# Fitting a nanobody to an AraC family regulator

The surface this nanobody covers is a patch of β-strands and neighboring loops on an AraC family transcriptional regulator, where hydrophobic side chains lie among polar and charged ones.

Target sequence: MPSPHTLLLQQPGPRPAFYRVAEHLWGAGCNVDSDGDSRTADDDQWTELTLILRNSSQQRLDIEPLSLAPLVLLIRASQADLGQKAAQFIQSVAGGTLQAPIKDR

Starting nanobody sequence: EVQLVESGGGLVKPGGSLRLSCAASGFTLGDDDNFWFRQAPGKEREFVSAILDDGERLYADSVKGRFTISRDNAKNSLYLQMNSLRAEDTAVYYCVTRPGGSRRKIPYWGQGTLVTVSS

In silico complex, binder last:
């Protein structure tokens, strides 16, 4: 599996519903497998989310907590642009401070 | 069993340098993502830097260009080189590791080491 691209989102407020994240990434009607800790479809307090685009094993997003108090989400994606797009969308809804890797030179 | 032992904190003048160390035992640092966090008096803990299991590095904007994270896998140790220190860097610094591959695992946190930057 290729190395995941990792971002951190510090201290976001309420997150967008998981299906809005999928639709942002791949459009309305996208065919995804989802997993995580959302209690309902509209849950805005989730801290875990996995999205995999069906028929494309190379497009995967994983989000999990690094810390719960304060909330810090670790956002990992199979492709850099996928991770960035997801993180920016979540930030636009939830707020928080986004940190992205610096290329080592 | 699982231990993270931080060292290297102290009092330093603005513009100075310190190197923090974190020695790990009971697990292999290089299999995990490793972090430095800090907590200034009266503030919440904040992210400082990370080195991921693949070696990729992350830095908070406030420390970019001044701090360097590194890991020595042979010594199972994590380091933070802090240069051009400022008064606002005064904080307790924590070594933090997150076990790889497990959802909802709570990261391990060290005891912290105090860095004071003052004239």
């Amino acid at each position: 599996m290729p190395s995941p691209h990792t971002l951190l989102l510090q201290q976001p407020g309420p997150r967008p519903a998981f299906y809005r994240v999928a639709e942002h990434l791949w459009g309305a009607g996208c065919n995804v497998d989802s997993d995580g800790d959302s209690r309902t479809a509209d849950d805005d307090q989730w801290t875990e989310l996995t999205l995999i685009l069906r028929n494309s094993s190379q497009q995967r997003l994983d989000i999990e907590p690094l810390s719960l108090a304060p909330l810090v989400l670790l956002i990992r994606a199979s492709q850099a642009d996928l991770g960035q797009k997801a993180a920016q969308f979540i930030q636009s809804v939830a707020g928080g401070t986004l940190q992205a890797p610096i290329k080592d030179r | 069993e699982v231990q993270l032992v931080e060292s290297g904190g102290g009092l330093v003048k603005p513009g100075g340098s310190l190197r923090l160390s974190c020695a790990a035992s009971g697990f292999t640092l290089g299999d995990d993502d490793n972090f430095w966090f800090r907590q200034a008096p009266g503030k919440e803990r904040e992210f400082v830097s990370a080195i991921l299991d693949d070696g990729e590095r992350l830095y908070a904007d406030s420390v970019k260009g001044r701090f360097t994270i590194s890991r020595d896998n042979a010594k199972n140790s994590l380091y933070l080189q802090m240069n051009s220190l400022r008064a606002e860097d005064t904080a307790v610094y924590y070594c933090v590791t997150r076990p790889g591959g497990s959802r909802r695992k709570i990261p391990y946190w060290g005891q912290g080491t105090l860095v004071t930057v003052s004239s």

Each mutant is compared with its parent, the best design so far. Nothing here has been tested experimentally; structures and outcomes alike are model predictions. Numbering runs sequentially along each chain rather than following an antibody scheme, and all mutations are in the binder.

## 1. R98S/K105R

Does R98S/K105R raise predicted binding? It doesn't; binding is flat. In CDR3, Arg98 lies against target Leu66 and forms a salt bridge with target Glu64, while serine only grazes them. Position 105 contributes little either way. The pose shifts, bringing binder Phe35 onto target Leu8, which may help offset the lost bridge.

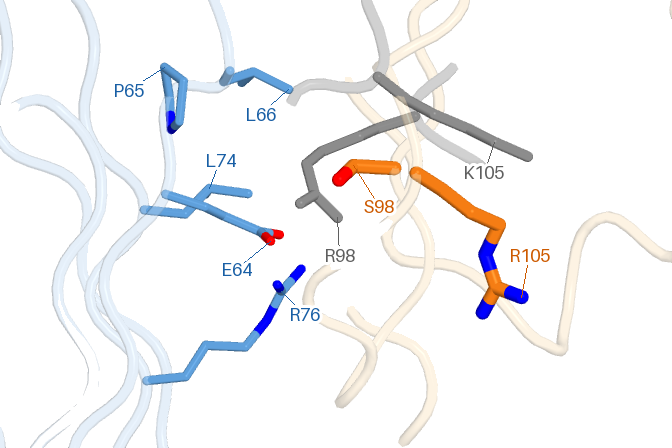
R98S/K105R, with old side chains in gray, new ones in orange, and target Glu64, Pro65, Leu66, Leu74 and Arg76 in blue. Dashes in these pictures mark polar contacts in a single prediction; a bond that most other predictions lack is treated as absent in the text.

## 2. R103D/P107V

What is the verdict on R103D/P107V? Neutral, by prediction. Reversing the charge at CDR3 position 103 removes a salt bridge to target Asp35, while valine takes over proline's place against target Leu66. That bridge appears dispensable.

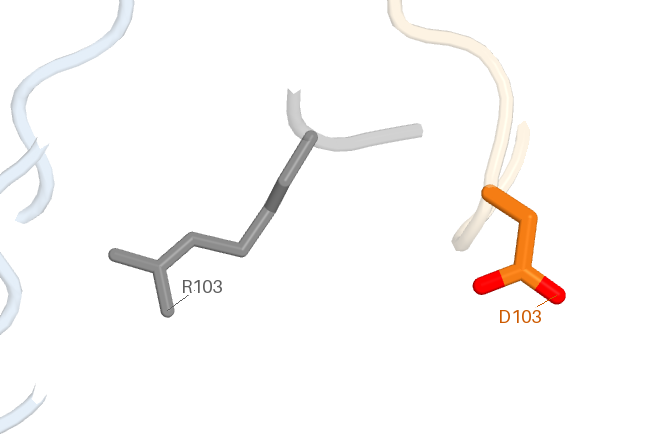
R103D, with the old binder laid onto the new pose and no target residue close enough to draw.

## 3. R98A/R103D

Is predicted binding lower or higher after R98A/R103D? Neither; it is essentially the same. Both arginines lose their salt bridges, but the binder resettles, with its Phe35 on target Leu8 and its Pro99 backbone hydrogen-bonded to target Arg76. New contacts seem to compensate again.

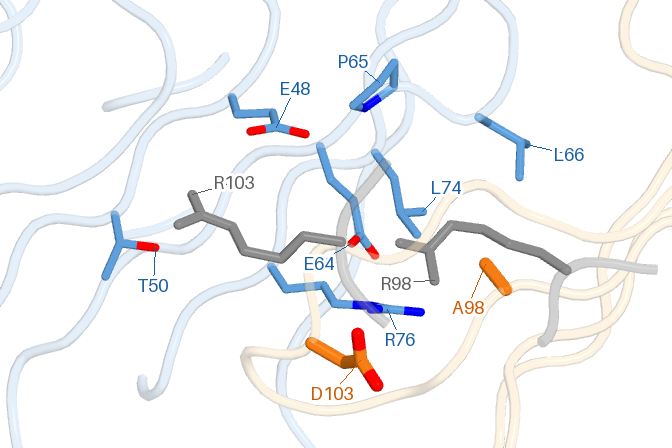
R98A/R103D, with target residues including Glu64, Leu66, Leu74 and Arg76.

## 4. R98L/I106M

How is R98L/I106M expected to bind relative to the parent? Likely worse. Leucine cannot replace Arg98's salt bridge to target Glu64, and binder Ile106 has no consistent contact to lose. The mutant cannot be placed reliably. Since serine and alanine are tolerated at 98, leucine's branched bulk or the new methionine is a likelier cause than lost charge.

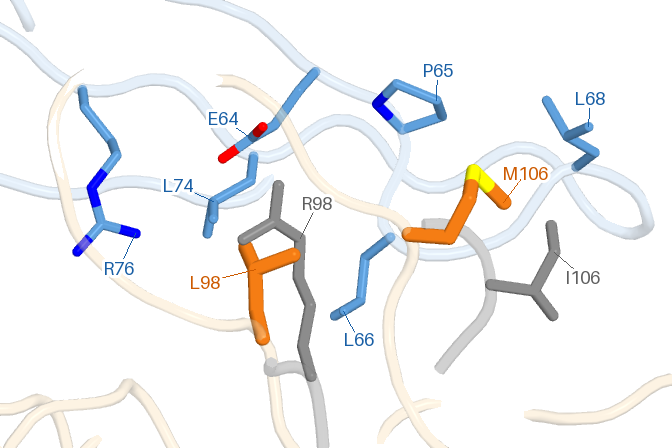
R98L/I106M, with target residues including Glu64, Leu66, Leu68 and Leu74.

## 5. R57L/L58N

If R57L/L58N were made, would it lose grip on the target? Yes, its grip is predicted to loosen. In the parent's CDR2, Arg57 pairs backbones with target Ile102 and bridges to target Asp104, while Leu58 rests among target Leu8, Ala100 and Pro101. Polar asparagine plausibly suits that hydrophobic spot poorly, though the mutant's pose is too uncertain to tell.

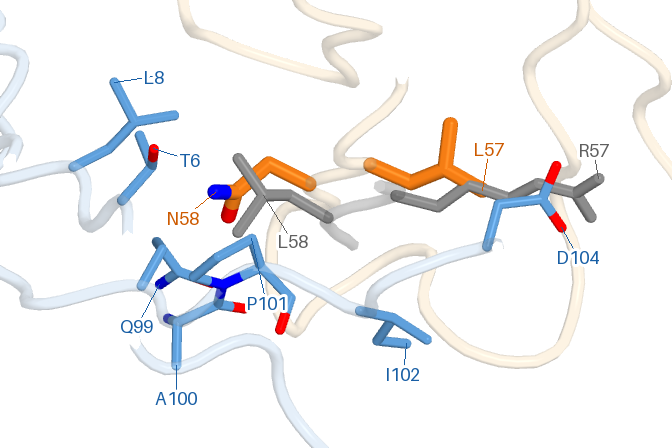
R57L/L58N, with target residues including Leu8, Pro101, Ile102 and Asp104.

## 6. D33P/L58T

Does D33P/L58T raise predicted binding? It doesn't; it lowers it. Proline removes the CDR1 carboxylate that pairs with target Arg76, and threonine offers less hydrophobic surface than Leu58. No dependable pose emerges, and either change could be responsible.

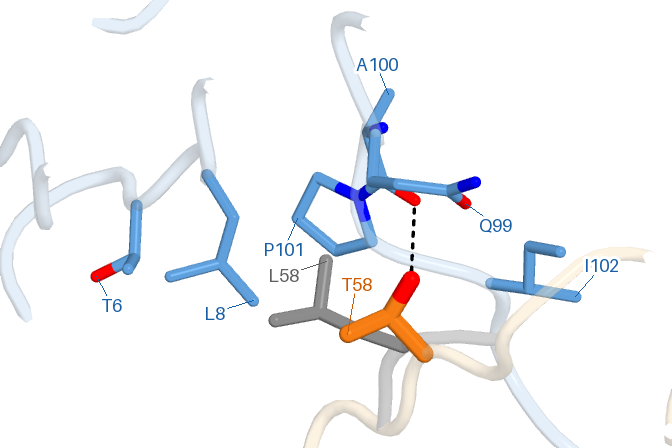
L58T, with target residues including Thr6, Leu8, Ala100 and Pro101.

## 7. L58Q/R103T

What is the verdict on L58Q/R103T? Strongly detrimental, by prediction. The binder again has no trustworthy placement. Its Arg103 has already given up the bridge to target Asp35 without evident cost, so suspicion falls on another polar replacement for Leu58.

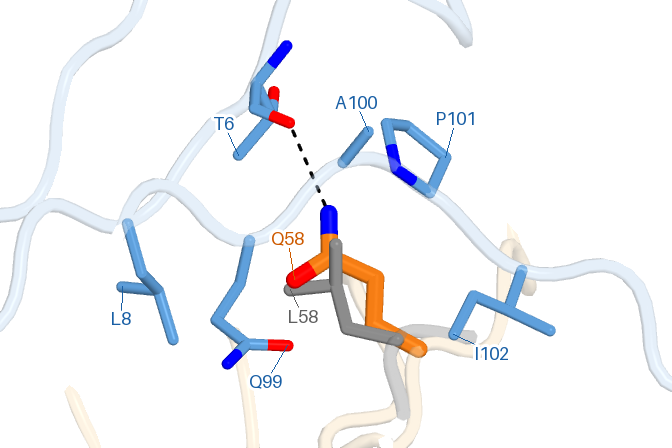
L58Q, with target residues including Leu8, Gln99, Ala100 and Pro101.

## 8. E56S/R57F

Is modelled binding lower or higher after E56S/R57F? Neither; it is about the same. Serine gives up most of Glu56's contact with target Pro101. Phenylalanine loses the bridge to target Asp104 but lies against target Ile102 and Lys103, keeping the backbone hydrogen bond to Ile102. That bond needs no particular side chain, which may explain the tolerance. The starting design remains the parent.

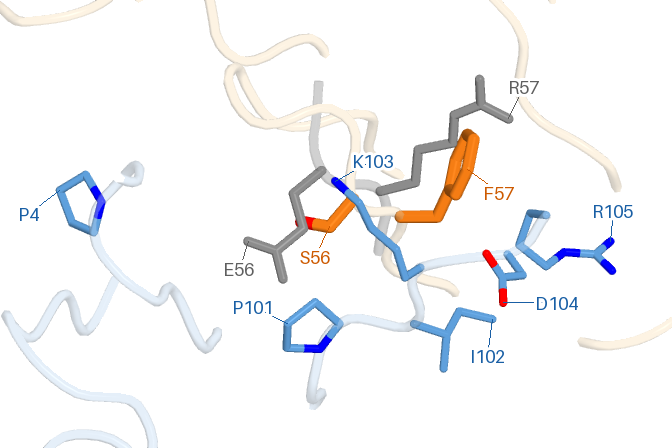
E56S/R57F, with target residues including Pro101, Ile102, Lys103 and Asp104.

## 9. R98S/G100V

How is R98S/G100V expected to bind relative to the parent? Likely far better, and it becomes the new parent. Ser98 trades arginine's bridge to target Glu64 for a hydrogen bond to target Arg76. Val100 meets the ring of target Pro4, a hydrophobic contact that glycine lacks. Elsewhere, binder Asp53 gains a hydrogen bond to target Ser3.

R98S is neutral alongside K105R, so the gain probably depends on valine, alone or in cooperation with serine.

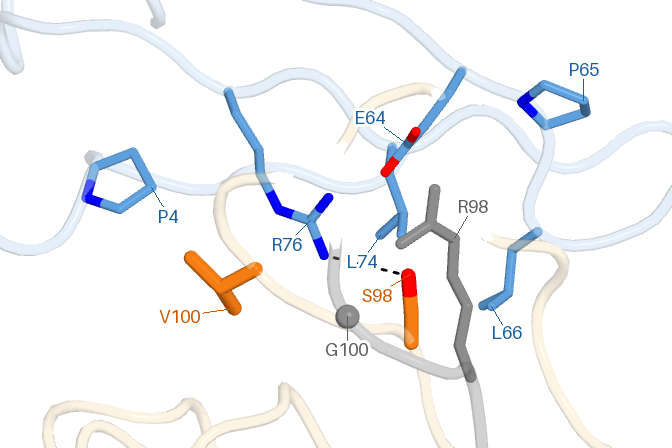
R98S/G100V, with target residues including Pro4, Glu64, Leu66 and Arg76.

## 10. L52S/S102E

Would L52S/S102E lose grip on the target? Yes, the prediction is a looser hold. In CDR2, Leu52 leans on target Thr6, and the shorter serine loses that contact. In CDR3, Ser102 only brushes target Glu64, and glutamate does no more with target Arg60. Lost packing is the simplest reading.

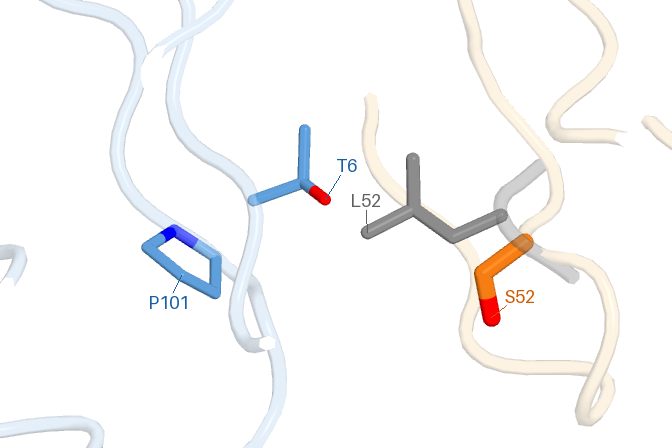
L52S, with target Thr6 and Pro101.

## 11. D54P/S102Y

Does D54P/S102Y raise computed binding? No, it lowers it. Tyr102 makes extensive new contacts with target Met1, Pro4, Arg60 and Asp62, and hydrogen-bonds to the backbone of target Pro2. But position 54 loses its light touch on target Ser3, and binder Pro99 loses its backbone bond to target Arg76. These losses, or proline's constraint on CDR2, may outweigh the added surface.

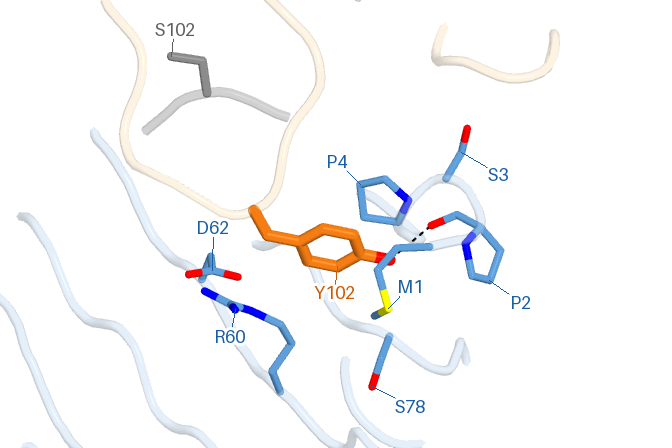
S102Y, with the old binder laid onto the new pose and target residues including Met1, Pro4, Arg60 and Asp62.

## 12. D53N/S98P

What is the verdict on D53N/S98P? It is predicted to be very detrimental. Asn53 loses the hydrogen bond to target Ser3. Pro98 reaches target Leu74 but has no hydroxyl for target Arg76. Binder Pro99 and Val100 also let go of target Arg76 and Pro4 respectively, suggesting that proline reshapes CDR3.

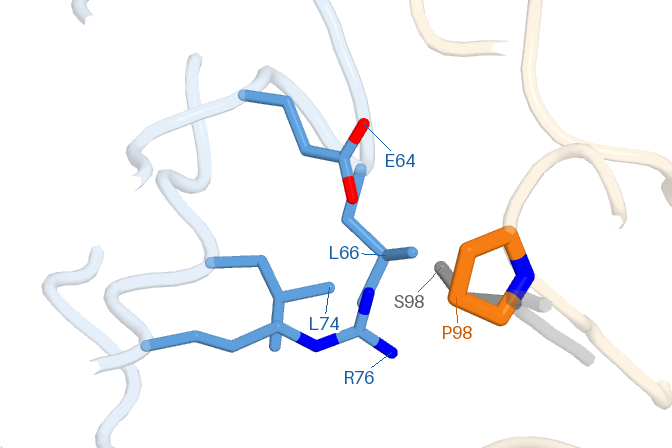
S98P, with target Glu64, Leu66, Leu74 and Arg76.

## 13. R57T/L58M

Is predicted binding lower or higher after R57T/L58M? Higher, and both mutations are carried forward. In the current parent, Arg57 only skims target Ile102; threonine restores the backbone pairing. Met58 keeps leucine's contacts with target Gln99, Ala100 and Pro101 and extends to target Thr6 and Leu7. A flexible hydrophobic chain seems well suited to spanning these two segments, though neither mutation is tested alone.

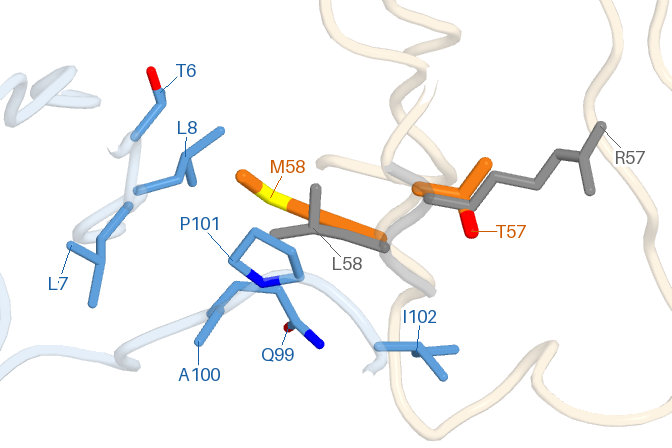
R57T/L58M, with target residues including Thr6, Leu7, Pro101 and Ile102.

## 14. F35L/D53S

How is F35L/D53S expected to compare with the parent? Binding is likely impaired. In CDR1, the ring of Phe35 spans target Leu8, Leu66 and Leu74, whereas leucine keeps only Leu66. Ser53 also drops the hydrogen bond to target Ser3. Either loss could matter.

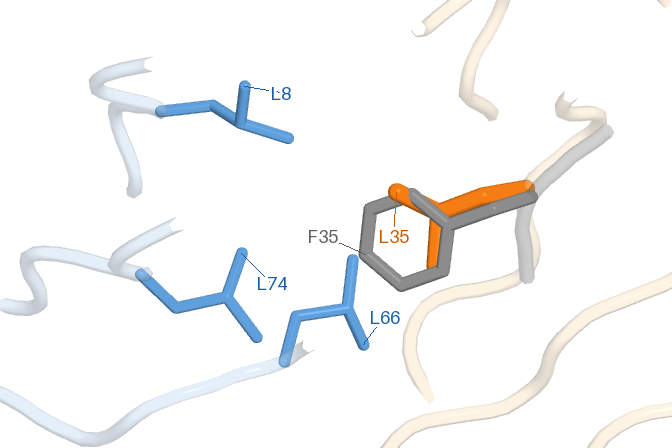
F35L, with target Leu8, Leu66 and Leu74.

## 15. T57M/K105R

Would T57M/K105R lose grip on the target? No, its grip is predicted to tighten, making it the new parent. Met57 keeps the backbone bond to target Ile102, and position 105 has no lasting contact before or after, so local contacts don't explain the gain. Elsewhere, framework Phe47 and Trp109 regain hydrogen bonds to target Gln10 and Leu66, while binder Tyr59 loses one to target Gln99.

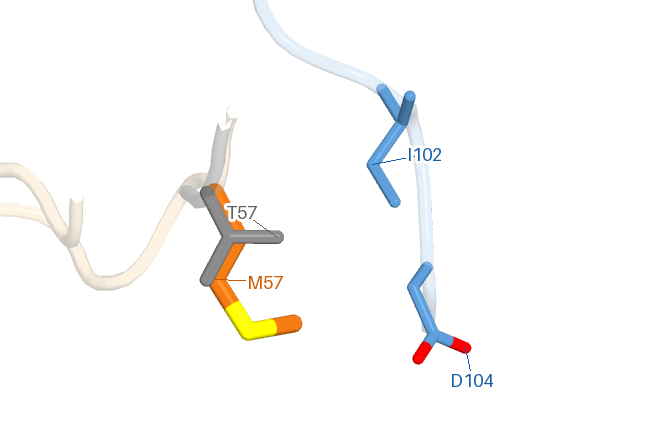
T57M, with target Ile102 and Asp104.

## 16. D33H/M58W

Does D33H/M58W raise predicted binding? It doesn't; it lowers it sharply. His33 loses the salt bridge to target Arg76. Trp58 covers much the same area as methionine, but binder Phe35 comes off target Leu74. The missing charge, the bulky indole or both may unsettle the fit.

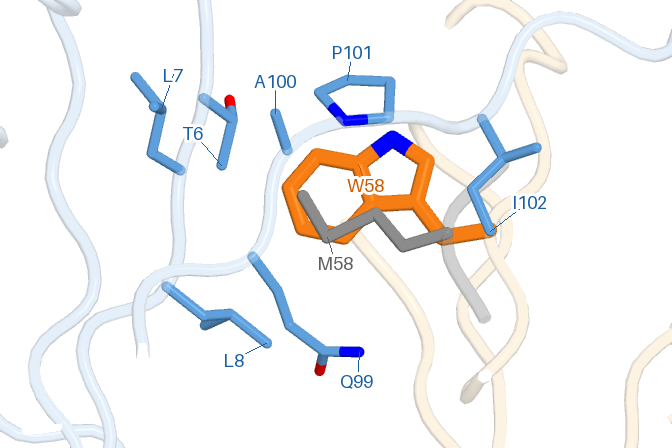
M58W, with target residues including Thr6, Leu7, Leu8 and Pro101.

## 17. S98P/V100I

What is the verdict on S98P/V100I? Severely detrimental, in the model. Pro98 exchanges serine's hydrogen bonds to target Glu64 and Arg76 for contact with target Leu74. Ile100 fails to hold target Pro4, and binder Pro99 loses its bond to target Arg76. D53N/S98P shows similar losses with valine still present, which points toward proline.

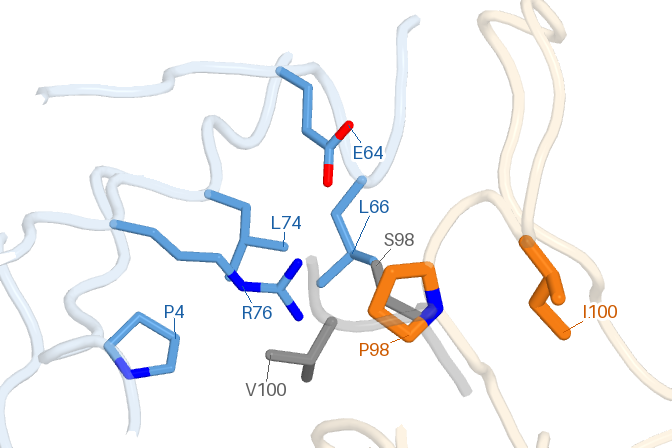
S98P/V100I, with target Pro4, Glu64, Leu66, Leu74 and Arg76.

## 18. D53S/D54K

Is computed binding lower or higher after D53S/D54K? Neither, so the parent stays. Ser53 loses the hydrogen bond to target Ser3, while Lys54 keeps contact with that residue and adds hydrogen bonds to target His5 and the backbone of target Pro4. These changes may cancel, or Asp53 may matter little, which would implicate F35L in mutant 14.

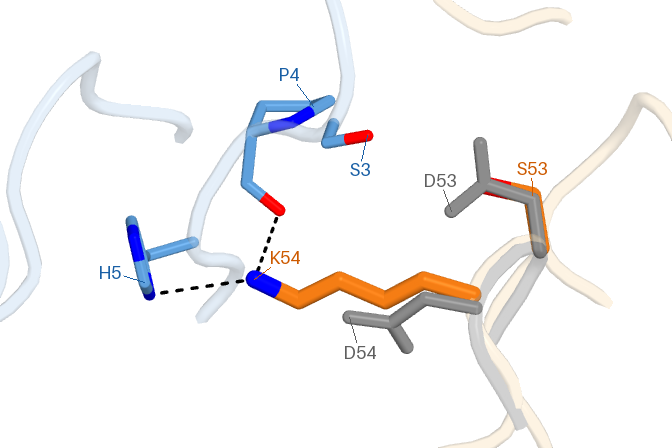
D53S/D54K, with target Ser3, Pro4 and His5.

## What this target wants

The best design is mutant 15, which carries R57M/L58M/R98S/G100V/K105R relative to the start. It is predicted to bind far better than the starting nanobody, through a confidently modelled interface.

Final sequence: EVQLVESGGGLVKPGGSLRLSCAASGFTLGDDDNFWFRQAPGKEREFVSAILDDGEMMYADSVKGRFTISRDNAKNSLYLQMNSLRAEDTAVYYCVTSPVGSRRRIPYWGQGTLVTVSS

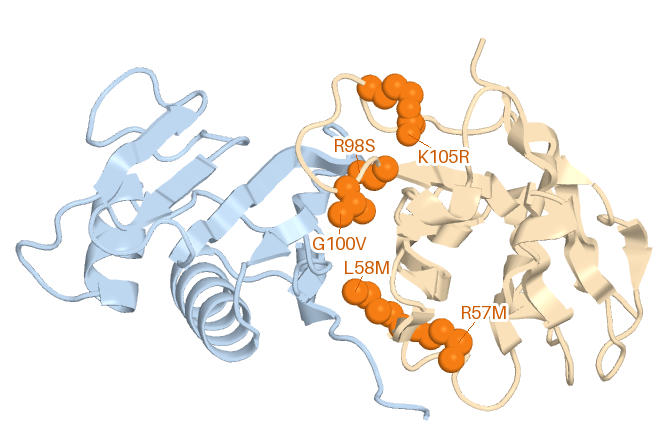
The whole final complex, with the target in pale blue, the binder in pale orange and side chains that differ from the start as orange spheres.

The predictions favor hydrophobic cover for the target's strands. Binder Phe35, Phe37 and Phe47 together lie over target Leu8, Leu66, Val72 and Leu74, although only Phe35 is varied here. Beside them, target Arg76 is held by an acid at binder position 33, a small hydrogen-bonding serine at 98 and the backbone of 99. Valine at 100 adds a compact hydrophobic partner for target Pro4.

In CDR2, they favor leucine at 52 and a flexible hydrophobic residue at 58, with methionine in the best design. Position 57 bonds through its backbone to target Ile102 and accepts varied side chains. The salt bridges from the starting binder's arginines at 57, 98 and 103 appear expendable.

The predictions argue against proline at 98, polar or very bulky residues at 58, losing the acid at 33, and shrinking 35 or 52. Because every mutant changes two positions, these preferences are inferences, firmest where the pattern repeats, as with polar residues at 58 and proline at 98.